Designing an antibody Fv against a DUF3788 domain-containing protein

The target is a DUF3788 domain-containing protein, possibly a single domain of it: MNWQDAFFQDTKPTFEQINEFINNPLWDKLNKTLVSTYNVEPKLEYSKCSMQRGWNVKYKKRGKSLCTLYPQEGYFKALVIVSESNRVEVDLFINTCCDYIKKIYNEVNFFNGSKWLMIQVDSLLVLNDMLELIKFRA

The starting Fv, with its heavy (H:) and light (L:) chains each numbered sequentially and target residues left unprefixed, is: VH: QVQLVQSGAEVKKPGASVKVSCKASGYNLTNSFINWVRQAPGQGLEWMGEIVFDSGRAYYDEKFQGRVTMTRDTSISTAYMELSRLRSDDTAVYYCARLSRLLLLGFDYWGQGTTVTVSS VL: DIQMTQSPSFLSASVGDRVTITCRASQSIYRSLAWYQQKPEKAPKRLIYKASNLYSGVPSRFSGSGSGTEFTLTISSLQPEDFATYYCQQFANYPLTFGQGTKLEIK

All structures and binding changes here are computed predictions, not measurements.

Q: What does H:L104F, in CDR-H3, do to binding?

A: It is expected to help greatly. The leucine rests against K29 of the target, whereas the phenylalanine keeps that contact and also reaches L124. Elsewhere, L:Y30 picks up C97. The larger ring probably spans the nonpolar surface between the lysine's hydrocarbon stem and L124. This design becomes the template, the running best on which further mutations are made.

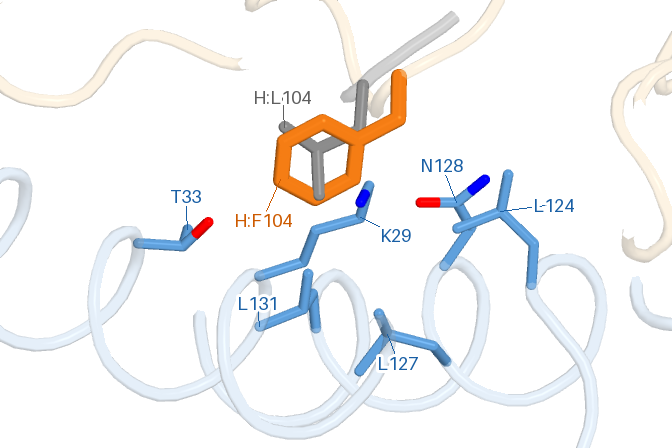
H:L104F near K29 and L124, with the old side chain gray, the new one orange and target residues blue. The close-ups each come from a single predicted structure, whose polar contacts are dashed; a bond that most other predictions lack is treated as absent in the text.

Q: How does L:F91L, in CDR-L3, compare with the template?

A: This mutation is expected to hurt. The phenylalanine grazes L124 and L125, and the leucine only L124. H:F104 also loses K29 and L124, while H:L103 trades its backbone hydrogen bond to N128 for contact with K29. The ring at L:91 may therefore help position CDR-H3. The template stays.

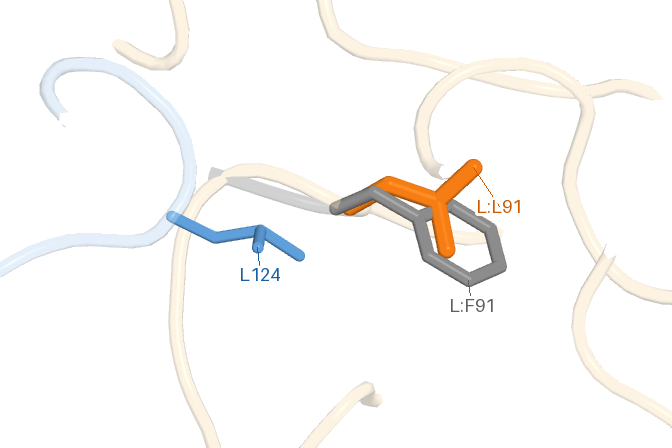
L:F91L beside target L124.

Q: What if H:V52G and H:Y59S in CDR-H2 are combined with L:Y94K in CDR-L3?

A: Together they are expected to hurt badly, and none is kept. In the template, H:V52 lies against D28, H:Y59 covers N24 and P25 and hydrogen-bonds to D28, and L:Y94 meets P25 and hydrogen-bonds to K29. The variant cannot be placed reliably, so its contacts are unknown. Lost packing and a new positive charge near K29 are both plausible causes.

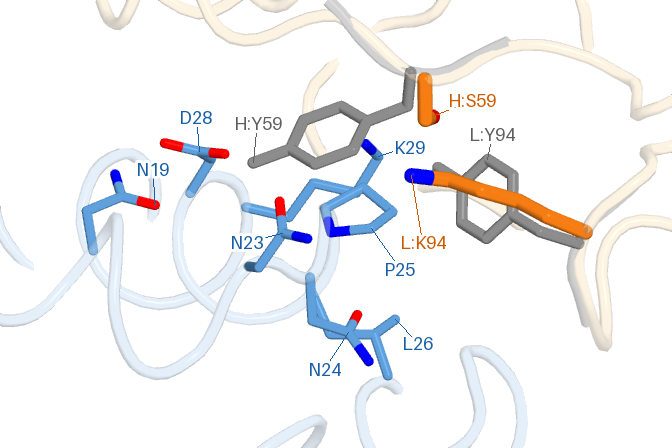
H:Y59S and L:Y94K overlaid on the template's pose, near N24, P25, D28 and K29.

Q: How do H:V52Y and H:R57S, both in CDR-H2, fare alongside L:Y94I?

A: They are expected to hurt severely, leaving the template unchanged. A bulky ring replaces the valine next to D28, a short serine replaces the arginine lying against N19, and isoleucine lacks the hydroxyl that bonds to K29. No dependable structure emerges, and the round cannot separate these effects.

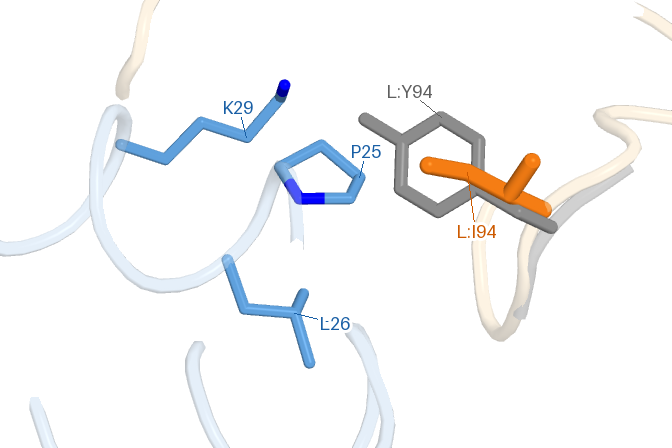
L:Y94I overlaid on the template's pose, near P25, L26 and K29.

Q: What comes of adding a hydroxyl in CDR-H1 with H:F33Y?

A: It is expected to hurt a great deal, and is set aside. H:F33 sits against D28, K29 and K32. The tyrosine variant has no trustworthy placement, but one possible explanation is that this snug site accommodates an extra polar group poorly.

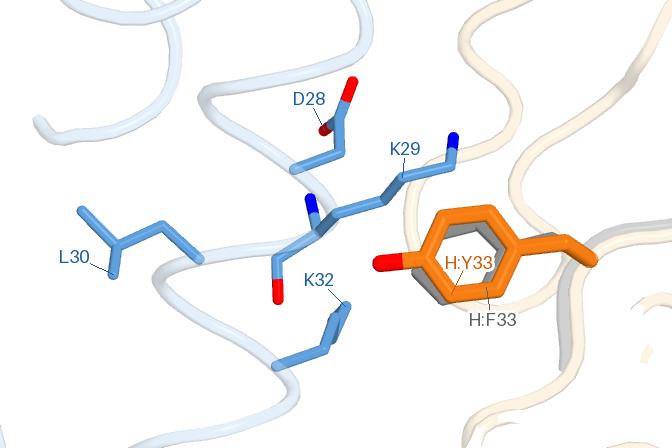
H:F33Y overlaid on the template's pose, among D28, K29 and K32.

Q: What happens with H:S100D and H:F104L in CDR-H3, plus L:Y94L?

A: The combination is expected to hurt greatly, so the template stands. H:S100 has no consistent contact with the target, H:F104L undoes the first round's extension to L124, and L:Y94L removes the tyrosine that meets P25 and K29. The model cannot settle on a complex, and the aspartate's contribution is unknown.

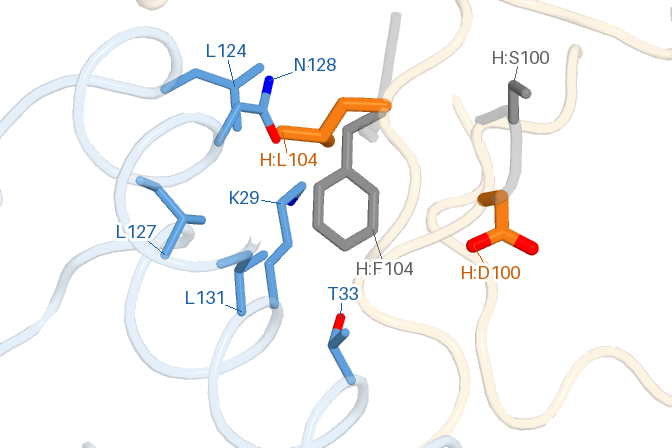
H:F104L and H:S100D overlaid on the template's pose, with K29, L124 and N128.

Q: Suppose H:V52N and H:R57N come with H:F104W. What follows?

A: This set is expected to hurt heavily and is not carried forward. H:N52 stays against D28 and adds a hydrogen bond to it, but H:Y59 loses its own bond to D28. H:N57 only brushes N19 and D28, and H:W104 lies against N128 instead of K29 and L124. Tryptophan may be too large for the phenylalanine's site, though any of these mutations could be responsible. A new hydrogen bond does not by itself make a better interface.

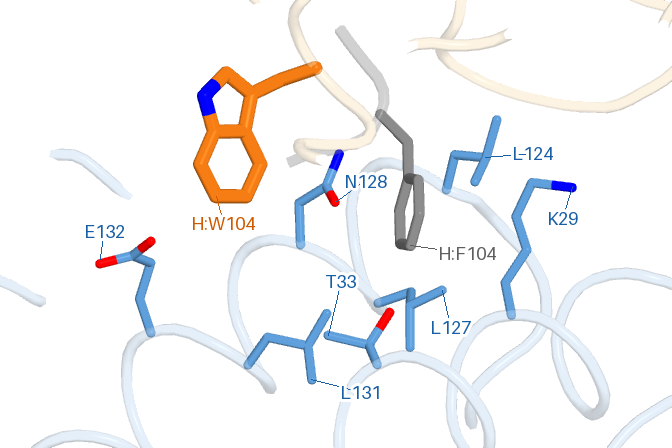
H:F104W with target K29, L124 and N128.

Q: What does reversing a charge with H:R57E do?

A: The reversal is expected to hurt sharply, so the arginine stays. H:R57 rests on N19, with acidic E16, E20 and D28 nearby. A glutamate would probably be repelled there, although the variant's placement is too uncertain to show this.

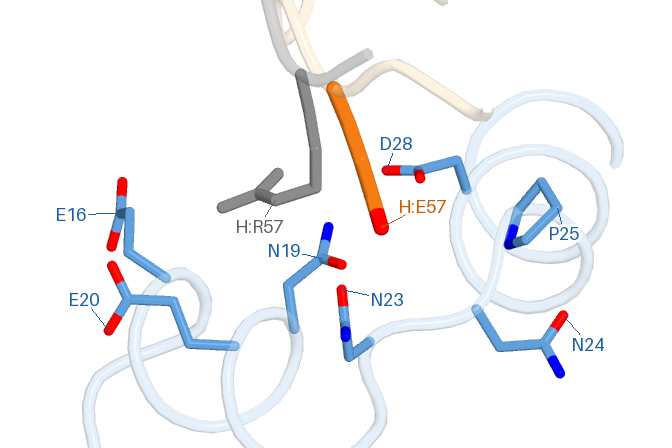
H:R57E overlaid on the template's pose, near E16, N19, E20 and D28.

Q: How does L:Y94L fare on its own?

A: Alone, it is expected to hurt greatly, and it is dropped. There is no reliable structure to inspect, but leucine offers neither a flat ring for P25 nor a hydroxyl for K29. This mutation could suffice to explain the earlier combination that contains it.

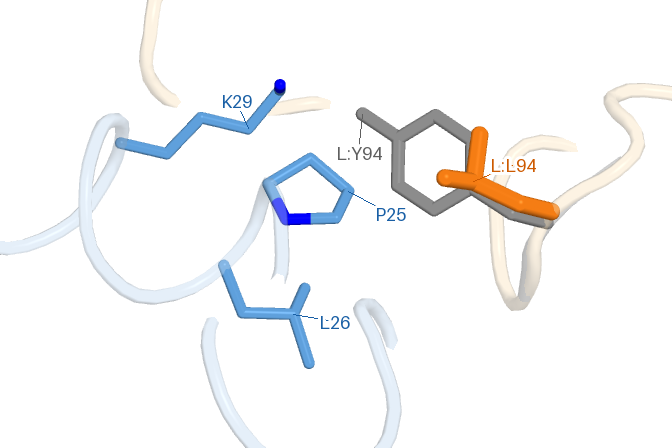
L:Y94L overlaid on the template's pose, beside P25 and K29.

Q: What about H:R57T and H:Y59F, together with H:L105S in CDR-H3?

A: They are expected to hurt badly, and the template is retained. Threonine has less reach toward N19, phenylalanine cannot make the tyrosine's hydrogen bond to D28, and serine replaces a leucine that just skims N128. The new contacts are uncertain, and no single mutation can take the blame.

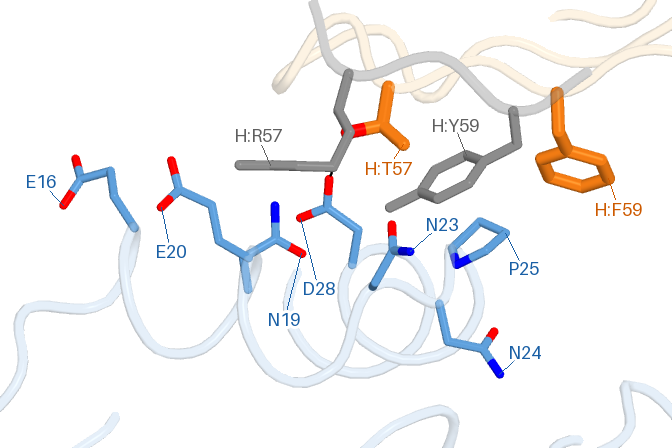
H:R57T and H:Y59F near N19, P25 and D28.

Q: What is the effect of L:S32I, in CDR-L1?

A: It is expected to hurt severely and is discarded. The serine only lightly touches L125. A branched isoleucine might seem a natural partner for that leucine, yet no convincing complex is predicted. There may be too little room for it.

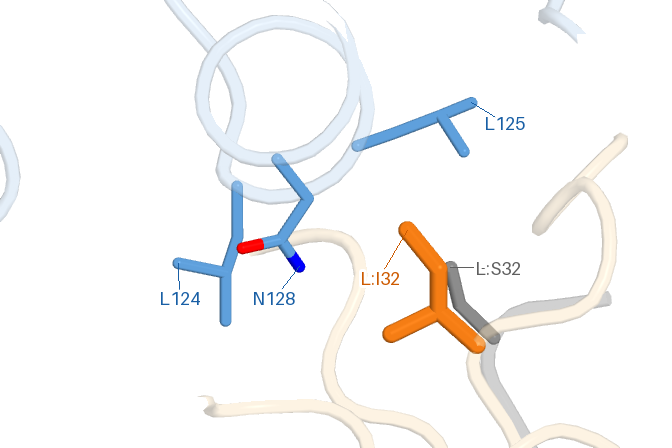
L:S32I overlaid on the template's pose, near L124, L125 and N128.

Q: And what does valine do in CDR-L3, as L:Y94V?

A: It too is expected to hurt greatly, so L:Y94 remains. As with leucine, the variant cannot be positioned with confidence. The two single mutations suggest that nonpolar bulk is no substitute for a ring on P25 and a hydroxyl reaching K29.

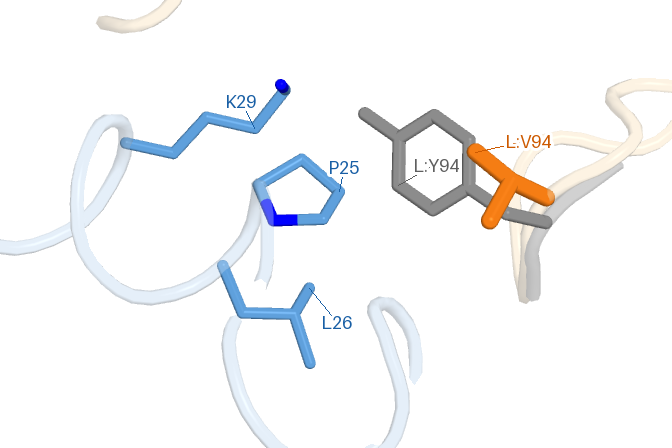
L:Y94V overlaid on the template's pose, next to P25, L26 and K29.

Q: What results from H:L99E in CDR-H3, L:S32A in CDR-L1 and L:Y55Q in CDR-L2?

A: This set is expected to help, and all three mutations enter the template. Where H:L99 simply leans on K29, H:E99 forms a salt bridge with it. L:A32 grazes L125 as the serine does, and neither residue at L:55 has a lasting target contact. Elsewhere, H:R57 gains a salt bridge to E16, and H:Y59 gains a hydrogen bond to N19 and packing against D28. In exchange, H:D54 no longer packs against K32, nor H:F104 against K29, and H:L103 loses its backbone bond to N128. Pairing a carboxylate with K29 is an appealing explanation, but no variant isolates it.

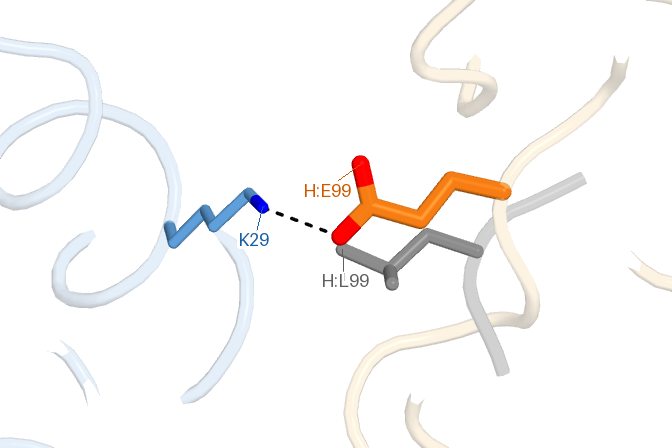
H:L99E beside target K29.

Q: On this template, what does H:F33Y do?

A: It is again expected to hurt, though by less than before. The tyrosine keeps K29 but loses the phenylalanine's contacts with D28 and K32. New packing of H:L103 against N128 and H:F104 against L125 apparently does not compensate. The hydroxyl may shift the ring off its seat, and H:F33 stays.

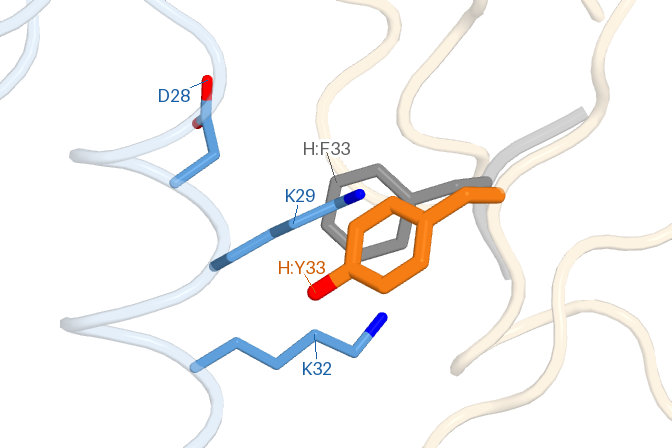
H:F33Y with target D28, K29 and K32.

Q: And how does L:F91L behave in this setting?

A: Once more it is expected to hurt, and it is not kept. Both side chains merely brush L124, so the direct contact does not explain the result. H:Y59 loses its hydrogen bond to N19, while H:L103 gains N128 and H:F104 gains L125. Heavy-chain contacts shift in both rounds with this mutation, which suggests a supporting role for the ring.

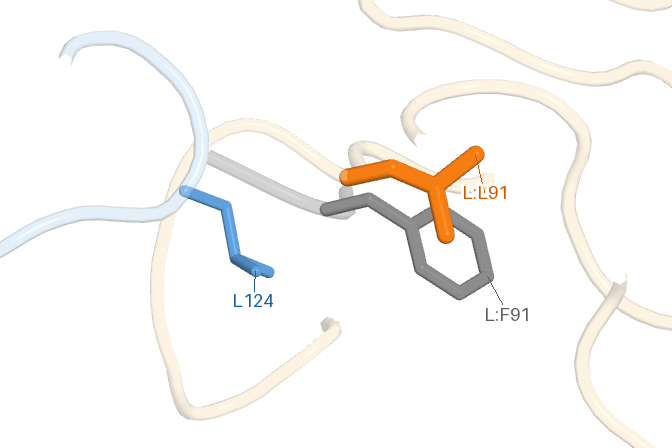
L:F91L next to target L124.

The best design overall carries H:L99E, H:L104F, L:S32A and L:Y55Q. It is predicted to bind far better than the starting Fv, with moderate confidence in its modelled interface. Its sequence is: VH: QVQLVQSGAEVKKPGASVKVSCKASGYNLTNSFINWVRQAPGQGLEWMGEIVFDSGRAYYDEKFQGRVTMTRDTSISTAYMELSRLRSDDTAVYYCARESRLLFLGFDYWGQGTTVTVSS VL: DIQMTQSPSFLSASVGDRVTITCRASQSIYRALAWYQQKPEKAPKRLIYKASNLQSGVPSRFSGSGSGTEFTLTISSLQPEDFATYYCQQFANYPLTFGQGTKLEIK

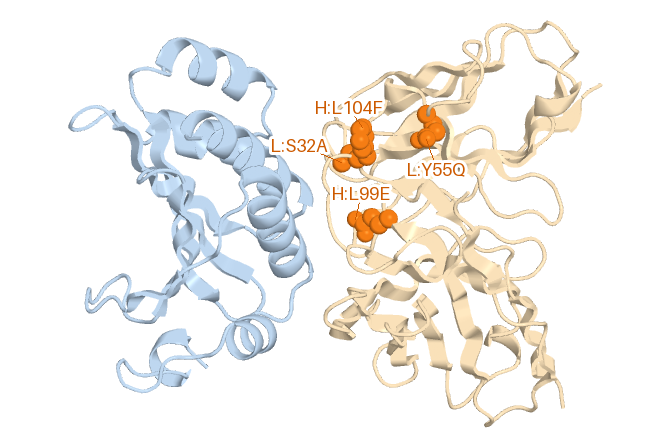
The whole final complex, with the target pale blue, the binder pale orange and side chains that differ from the start as orange spheres.

The predictions favor a binder built around the target's K29, with carboxylates at H:50 and H:99, a tyrosine at L:94 that also covers P25 and L124, and a phenylalanine at H:33 spanning D28, K29 and K32. Nearby, H:D54 pairs with K32. Along the acidic and polar stretch from E16 to D28, they favor arginine at H:57, accompanied by H:V52 and H:Y59, although those two are changed only in combinations. L:Y30 meets T96 and C97, L:N93 meets S123, and the backbone of L:A92 bonds to those of L124 and L125. Like H:E50 and H:D54, these three are untested.

The clearest predicted gain comes from phenylalanine at H:104, even though it is not among the main contacts of the final model. The predictions also favor keeping phenylalanine at L:91 and a small residue at L:32. They argue against aliphatic replacements for L:Y94, a hydroxyl on H:F33, a negative charge at H:57, and assuming that a residue with little target contact is free to change.